# Reshaping a nanobody against gluconokinase

A phenylalanine on a loop of gluconokinase from Pseudomonadota offered a greasy ring to an approaching nanobody. Nearby lay a helix bearing isoleucine, methionine and alanine, bordered by polar and charged residues. All structures and binding outcomes described here were predicted by a model, not measured.

Target sequence: MGVSGCGKSEIGARLAERLGCRHIEGDAYHSRHNIQKMAAGIPLDDADREDWLERLSEELALARKGGAGLVLSCSALKRKYRDLLRQGDPDVVFVHLSGPRSLIEERMRVRPNHFMPVSLLDSQFRDLQPLDASETGVVMDVGLPPDELVKKVLECIDKT

Starting nanobody: QVQLVESGGGLVQAGGSLRLSCAASGNISDFYVMGWYRQTPGSQRELVATILRDGGNYAGNTNYVDSVKGRFTISGDNAKNTVYLQMSSLKPEDTAVYYCNLLEWVPIGGSFYGYWGQGTQVTVSS

Modelled complex:
């Protein structure tokens, strides 16, 4: 989990490879309506995300039923979004890739031909509710090298 | 590579009309959002209008900034890979450089690939 540009896709893909399971890119599940709204710089609201999160929750439920494991890359910024995903699998572990806004903006800015409206990123940082103590998960510093991030996540998962 | 070529800018009197065109060429997916932005000196680019293309068709899903609603219309020609901005009831405050863009959704990383045209000047005289 985390804001756009935090490395969810890269770290998620590496974790799935190490765990020998599927990787699902949550941003591939957005409706045409959501994509057009984001392209106009209009932030998604809770209603816009409801169907999207229900589809991702179903993928977690299918993976649990099949016993195959799953790594899902999803922003999951609010507690209510995480609660919706837990309806699919109550044993889901959240990995929050957390870092300063300036670091995340710089990483996005240096990517060739990438474009993210500033209003969308502003909305994501405003919406971000960190994992609370009652939630199963870990917080990781995005400033760490990807290999070190993956190693630390795997160590945390083994202890749980 | 995607290339965008704008045309149709110029000088027009207040209350007049212009039609901007943006021709897209290159290796383009079946799903993208095209838009028009405008910029005055010393300001950031402002979104004017967007249109969705899905399955090779302009689906009529459009958005407008409030200042142009009812005066500007964005449309597309499926056969030509071309998007138009029909501007009517033009005002001096519509004077700007108008840029076409094309945005492709990139699920990996949760962003867009963005392509920009060169810009075309629209000048509305009082």
């Amino acid at each position: 989990m985390g804001v756009s540009g935090c490395g969810k896709s890269e770290i998620g893909a590496r974790l799935a490879e190490r765990l020998g399971c599927r990787h699902i890119e949550g941003d591939a599940y957005h409706s045409r309506h959501n994509i057009q709204k984001m392209a106009a710089g209009i932030p998604l609201d809770d209603a816009d995300r409801e169907d999207w999160l229900e589809r991702l929750s179903e993928e977690l439920a299918l993976a649990r039923k099949g016993g195959a494991g799953l790594v899902l890359s999803c922003s999951a910024l609010k507690r209510k979004y995480r609660d919706l995903l837990r309806q699919g699998d109550p044993d889901v572990v959240f990995v929050h890739l957390s870092g300063p806004r300036s670091l995340i903006e710089e990483r996005m800015r240096v990517r060739p031909n990438h474009f993210m409206p500033v209003s969308l990123l502003d909305s994501q940082f405003r919406d971000l509710q960190p994992l609370d103590a009652s939630e199963t998960g870990v917080v990781m510093d995005v400033g760490l090298p990807p290999d070190e991030l993956v190693k630390k996540v795997l160590e945390c998962i083994d202890k749980t | 590579q995607v290339q965008l070529v704008e045309s149709g800018g110029g000088l027009v009197q207040a209350g007049g009309s212009l039609r901007l065109s943006c021709a897209a060429s290159g290796n383009i997916s079946d799903f993208y959002v095209m838009g028009w932005y405008r910029q005055t000196p010393g300001s950031q680019r402002e979104l004017v209008a967007t249109i969705l293309r899905d399955g090779g068709n302009y689906a009529g899903n459009t958005n407008y900034v409030d200042s142009v609603k009812g005066r500007f219309t964005i449309s597309g020609d499926n056969a030509k890979n071309t998007v138009y901005l029909q501007m009517s009831s033009l005002k001096p405050e519509d004077t700007a450089v108008y840029y076409c863009n094309l945005l492709e959704w990139v699920p990996i990383g949760g962003s867009f690939y963005g392509y920009w045209g060169q810009g075309t000047q629209v000048t509305v005289s009082s």

Numbering runs sequentially along each chain and follows no antibody scheme. At the start, the binder's CDR1, CDR2 and framework met the target helix between Arg32 and Ala40. CDR3 touched that helix too, and reached target Ser4, Asp27 and the loop carrying Phe115. Each step changed the baseline, the best design so far.

## 1. Gly114Phe

Gly114Phe in CDR3 was predicted to diminish binding greatly. The glycine had formed a backbone-to-backbone hydrogen bond with target Asn113, and with phenylalanine the binder could not be placed reliably. This stretch may need glycine's small size or unusual backbone freedom. The change was dropped.

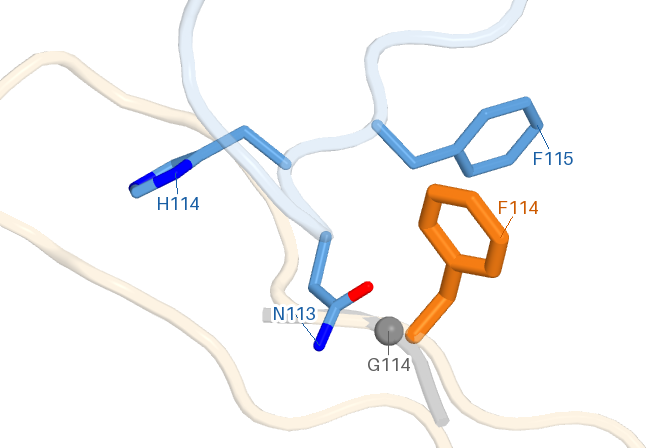
Gly114Phe near target Asn113, His114 and Phe115, with the old side chain gray, the new one orange and target residues blue. Only one of the repeated predictions is pictured each time, with dashes for its possible hydrogen bonds; the discussion ignores those that don't recur across predictions.

## 2. Gly110Asn + Tyr113Ile

The predicted effect of Gly110Asn + Tyr113Ile, both in CDR3, was negative. Binder Gly110 had hydrogen-bonded through its backbone to target Ser4, whereas asparagine only grazed target Arg111, His114 and Phe115. Isoleucine kept the tyrosine's contact with target Asn113 but lost His114. Either loss could have mattered, and the baseline stood.

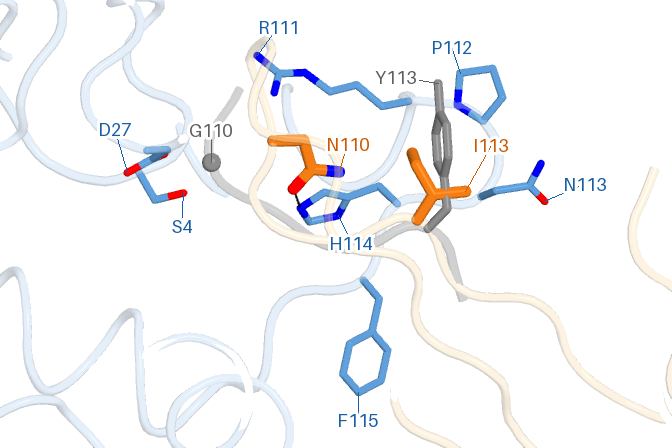
Gly110Asn + Tyr113Ile with target Ser4, Asp27 and the loop from Arg111 to Phe115.

## 3. Gly114Tyr

With Gly114Tyr, predicted binding was sharply reduced. The glycine's backbone bond to target Asn113 again gave way to an uncertain complex. A ring fared badly with or without a hydroxyl, which suggested a problem of shape more than polarity. Glycine stayed.

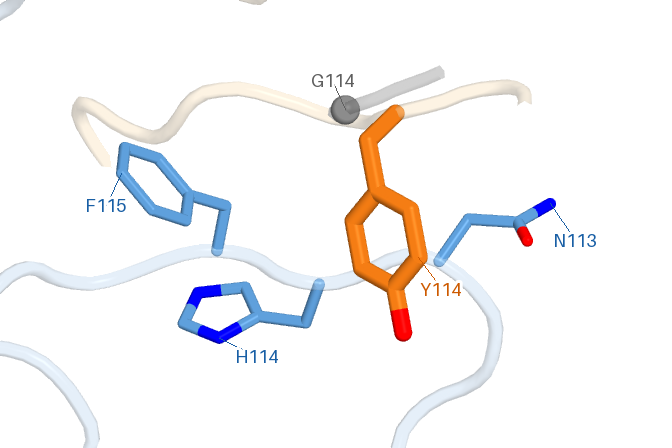
Gly114Tyr beside target Asn113, His114 and Phe115.

## 4. Asn57Asp

Asn57Asp in CDR2 left predicted binding essentially unchanged. Neither residue touched the target consistently, so the new charge probably had no partner. Elsewhere, binder Val106 gained contact with target His114 and binder Tyr113 a hydrogen bond to target Asn113, without evident benefit. The change was not kept.

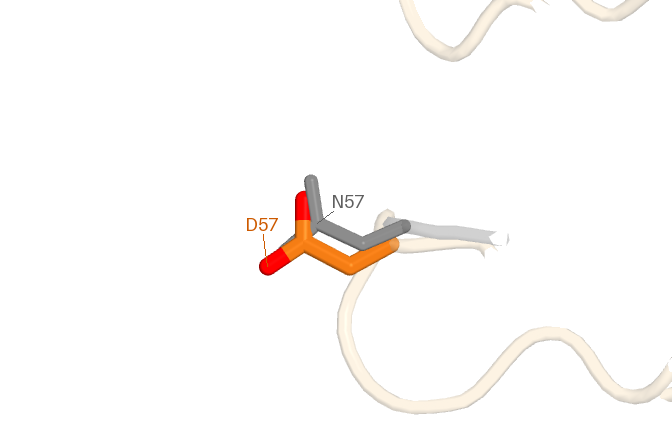
Asn57Asp, with no target residue near enough to draw.

## 5. Leu103Thr

Leu103Thr in CDR3 had a strongly negative predicted effect. Both side chains rested against target Ala39 and Phe115, but the shorter, more polar threonine probably covered this greasy patch less well. Binder Phe112 also lost contact with target Ile35. New contacts from binder Thr50 and Leu52 to the target helix did not compensate, and leucine remained.

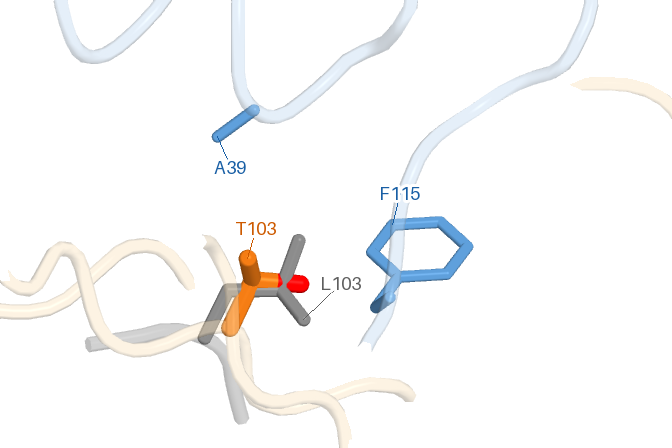
Leu103Thr against target Ala39 and Phe115.

## 6. Phe112Gly

Phe112Gly was predicted to diminish binding severely. This CDR3 phenylalanine had nestled among target Ile35, Met38, Ala39 and Phe115, while its backbone paired with that of Phe115. Without the ring, no dependable binding arrangement emerged, consistent with a hydrophobic anchor bridging helix and loop. The baseline held.

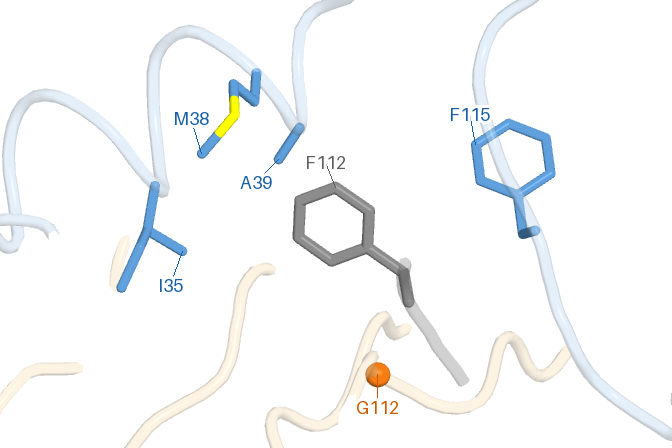
Phe112Gly laid onto the earlier design's pose, with target Ile35, Met38, Ala39 and Phe115.

## 7. Leu52Phe

Leu52Phe in CDR2 reduced predicted binding and was set aside. Leucine had only brushed target Arg32 and Gln36, while phenylalanine pressed against both. The contacts alone did not explain the decline, although a large ring may suit these polar neighbors poorly.

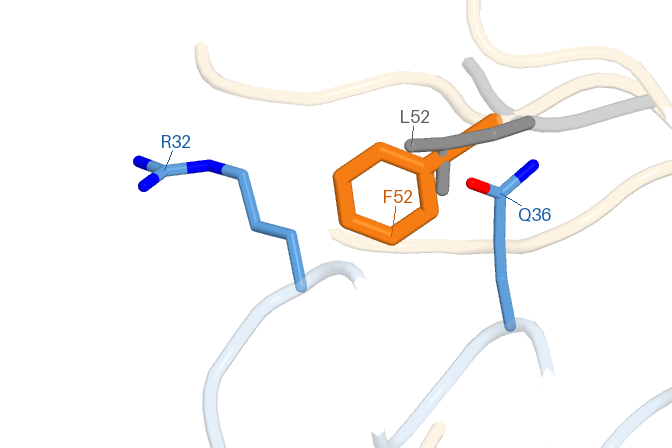
Leu52Phe next to target Arg32 and Gln36.

## 8. Val33Tyr

For Val33Tyr in CDR1, the predicted effect was large and negative. Valine had sat against target Ala39. Tyrosine also reached target Ile35 and Gln36 and hydrogen-bonded to the backbone of Arg32 and Gln36. CDR3 contacts shifted too, with binder Pro107 losing target Asp27 and binder Gly110 gaining it. Accommodating the tyrosine may have cost more than the new bonds returned. Valine was retained.

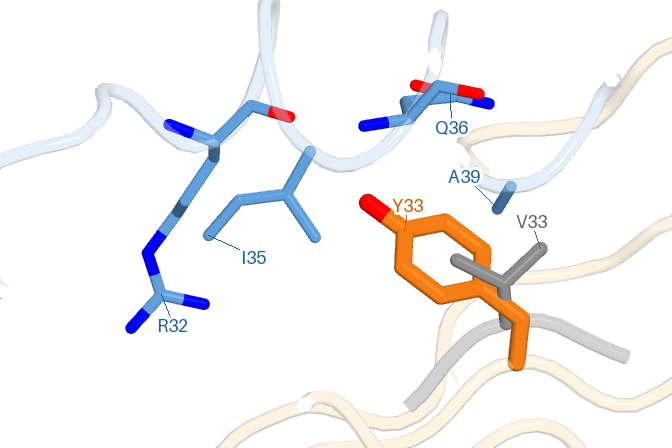
Val33Tyr facing target Arg32, Ile35, Gln36 and Ala39.

## 9. Thr50Leu + Ile108Lys

Thr50Leu + Ile108Lys was predicted to boost binding, and the pair entered the baseline. In CDR2, leucine extended threonine's contact with target Ala40 to Ala39, a plausible match of nonpolar surfaces. In CDR3, lysine skimmed target Ser9 and Glu25 much as isoleucine had, without forming a salt bridge. Binder Asn63 also gained a hydrogen bond to target Gln36. Neither change was tested alone, so the credit could not be divided.

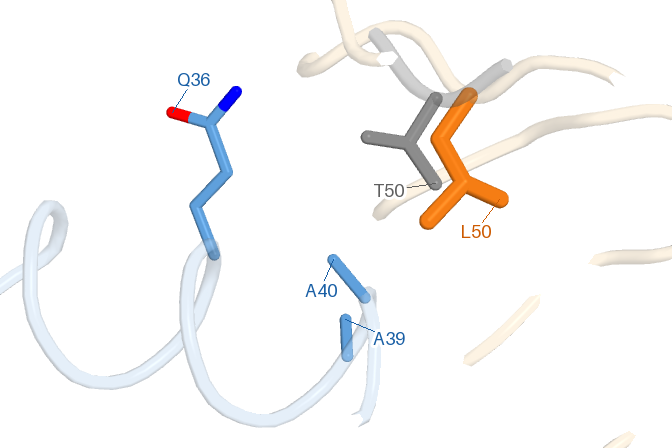
Thr50Leu beside target Gln36, Ala39 and Ala40.

## 10. Val33Phe + Ser111Glu

After Val33Phe + Ser111Glu, predicted binding was about the same. Phenylalanine spread from target Ala39 onto Ile35 and Gln36. Glutamate replaced a by then lightly engaged CDR3 serine, forming a salt bridge with target Arg111 and a hydrogen bond to His114. However, binder Asn61 and Trp105 lost hydrogen bonds, and binder Asp54 lost its packing against target Arg32. Gains and losses may have cancelled, and neither change was carried forward.

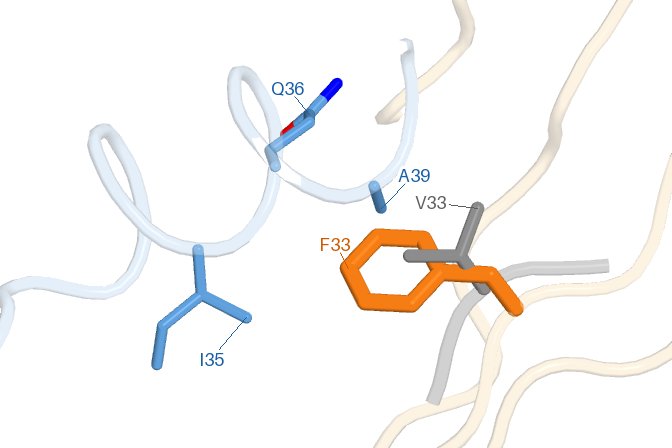
Val33Phe against target Ile35, Gln36 and Ala39.

## 11. Tyr113Asp

Tyr113Asp in CDR3 improved predicted binding and was kept. Tyrosine had leaned on target Asn113, whereas aspartate formed a salt bridge with target Arg111. Nearby, binder Ser111 gained hydrogen bonds to target Arg111 and His114 and contact with Met116. A short acidic side chain apparently complemented the arginine and helped the two loops settle together.

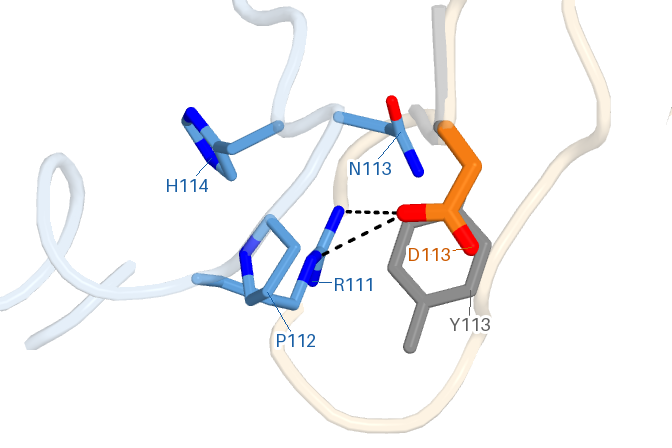
Tyr113Asp with target Arg111, Pro112, Asn113 and His114.

## 12. Phe31Met + Trp105Tyr

Phe31Met + Trp105Tyr had a negative predicted effect. In CDR1, methionine kept the phenylalanine's contact with target Arg32 but lost Ile35. In CDR3, tyrosine reproduced tryptophan's hydrogen bond to the target Asp27 backbone and its contacts with Asp27, Ile35 and Met38. Either smaller side chain might have covered less hydrophobic surface. Both changes were discarded.

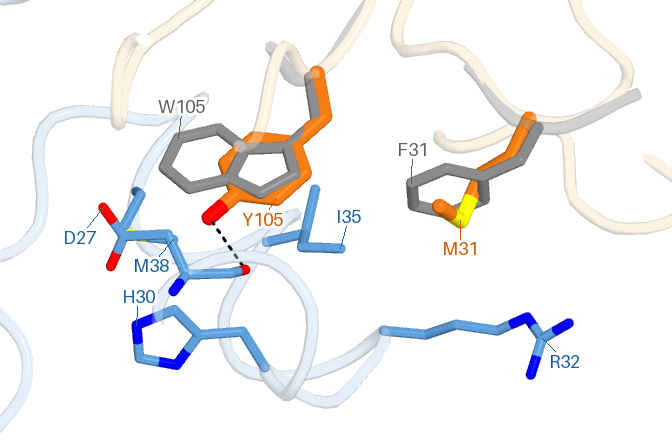
Phe31Met + Trp105Tyr among target Asp27, His30, Arg32, Ile35 and Met38.

## 13. Leu52Pro

The predicted effect of Leu52Pro was positive, making it part of the baseline. Proline settled against target Gln36, which leucine had only grazed, although binder Asn63 lost its hydrogen bond to that residue. Taken with the phenylalanine of step 7, this suggested that a compact residue suited the position, perhaps also by stiffening CDR2.

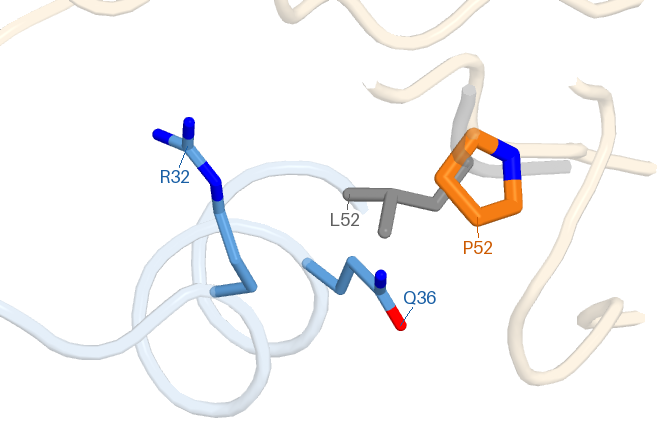
Leu52Pro near target Arg32 and Gln36.

## 14. Phe31Leu + Leu50Asn

Phe31Leu + Leu50Asn greatly reduced predicted binding. Binder Leu31 still met target Arg32 and Ile35, but the asparagine gave up close contact with target Ala39 and Ala40. Binder Gly109 also lost its hydrogen bond to target Ser4. A polar amide is a poor partner for alanine methyl groups, though removing the CDR1 ring may have contributed as well. The baseline stood.

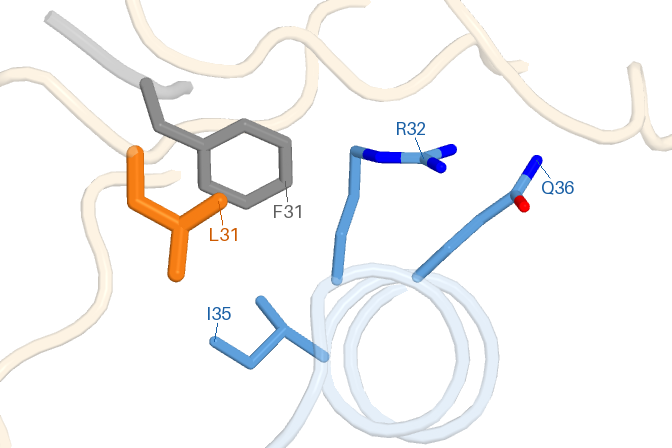
Phe31Leu beside target Arg32, Ile35 and Gln36.

## 15. Asp54Ser + Gly110Leu

Asp54Ser + Gly110Leu was predicted to diminish binding steeply and was not adopted. The CDR2 aspartate had formed a salt bridge with target Arg32, and the CDR3 glycine a backbone hydrogen bond to target Ser4. The variant yielded no trustworthy complex. Lost charge pairing, crowding by leucine, or both could have been responsible.

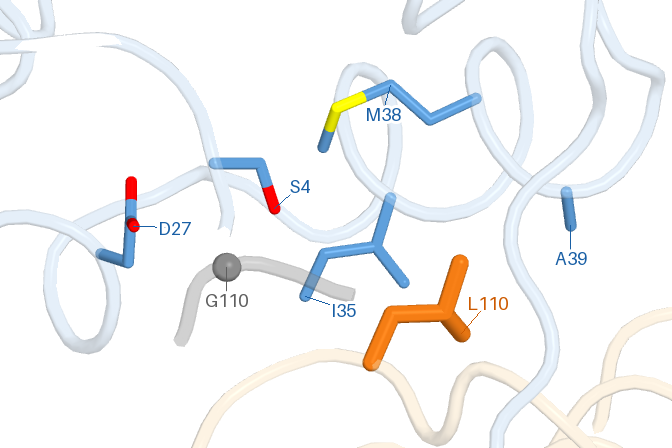
Gly110Leu laid onto the earlier design's pose, with target Ser4, Asp27, Ile35, Met38 and Ala39.

## 16. Pro107Leu

With Pro107Leu in CDR3, predicted binding was reduced. Proline had lain against target Asp27 and Ala28, and leucine kept only Ala28. Binder Ser111 lost target Met116, although binder Phe31 and Gly110 gained contacts. The proline, which was retained, may have helped hold the loop in shape.

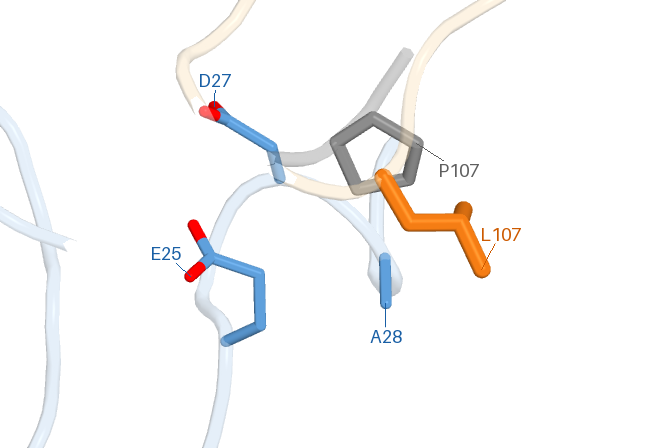
Pro107Leu near target Glu25, Asp27 and Ala28.

## 17. Phe112Asp

The predicted effect of Phe112Asp was strongly negative, and the baseline held. The ring had occupied the patch formed by target Ile35, Met38, Ala39 and Phe115, and with aspartate the binder found no convincing placement. Burying a charge there would be costly, but glycine had also fared badly, so losing the ring was the likely common cause.

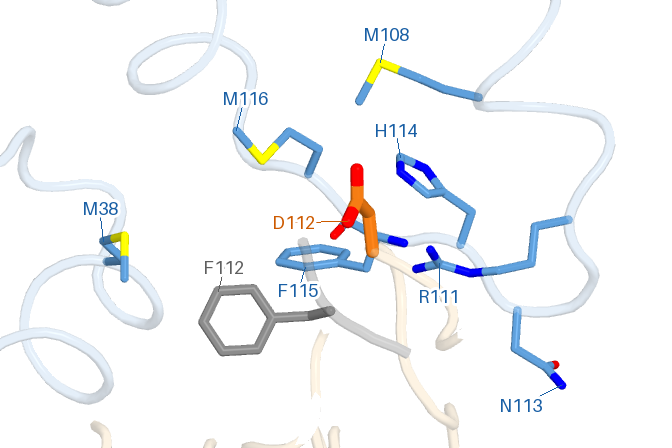
Phe112Asp laid onto the earlier design's pose, with target residues including Met38, Arg111 and Phe115.

## The final design and what the target wants

The best design came from step 13 and carried Thr50Leu + Leu52Pro + Ile108Lys + Tyr113Asp. Its predicted binding was greatly improved over the start, and its interface was modelled with confidence.

Final nanobody: QVQLVESGGGLVQAGGSLRLSCAASGNISDFYVMGWYRQTPGSQRELVALIPRDGGNYAGNTNYVDSVKGRFTISGDNAKNTVYLQMSSLKPEDTAVYYCNLLEWVPKGGSFDGYWGQGTQVTVSS

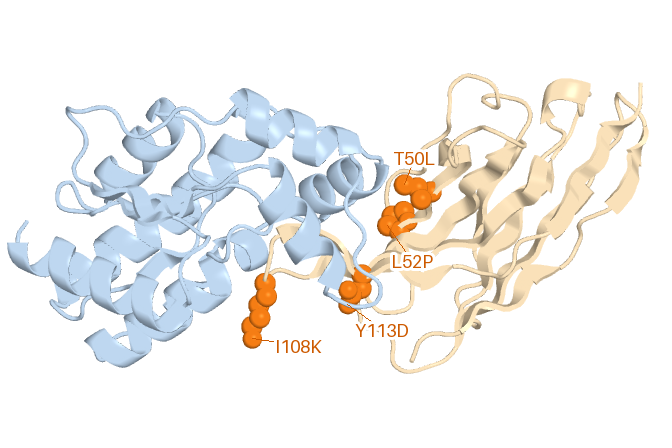
The final complex, with the target pale blue, the binder pale orange and side chains differing from the start as orange spheres.

The predictions favored a hydrophobic center, with binder Phe112 and Leu103 spanning the target helix and Phe115. Around it, the best design had aromatic Phe31 and Trp105 against target Ile35, and nonpolar Leu50 over target Ala39 and Ala40, though these positions were only changed alongside others.

At the edges, the favored design paired acids with arginines: binder Asp113 with target Arg111 and, less directly tested, binder Asp54 with target Arg32. Proline was preferred at binder positions 52 and 107, and glycine at 114 and probably 110, where the backbone itself bonded to the target.

The predictions argued against rings at binder positions 52 and 114, tyrosine at 33, a small polar residue at 103, and removal of the ring at 112. They favored chemistry and shape that matched each patch over simply adding contacts.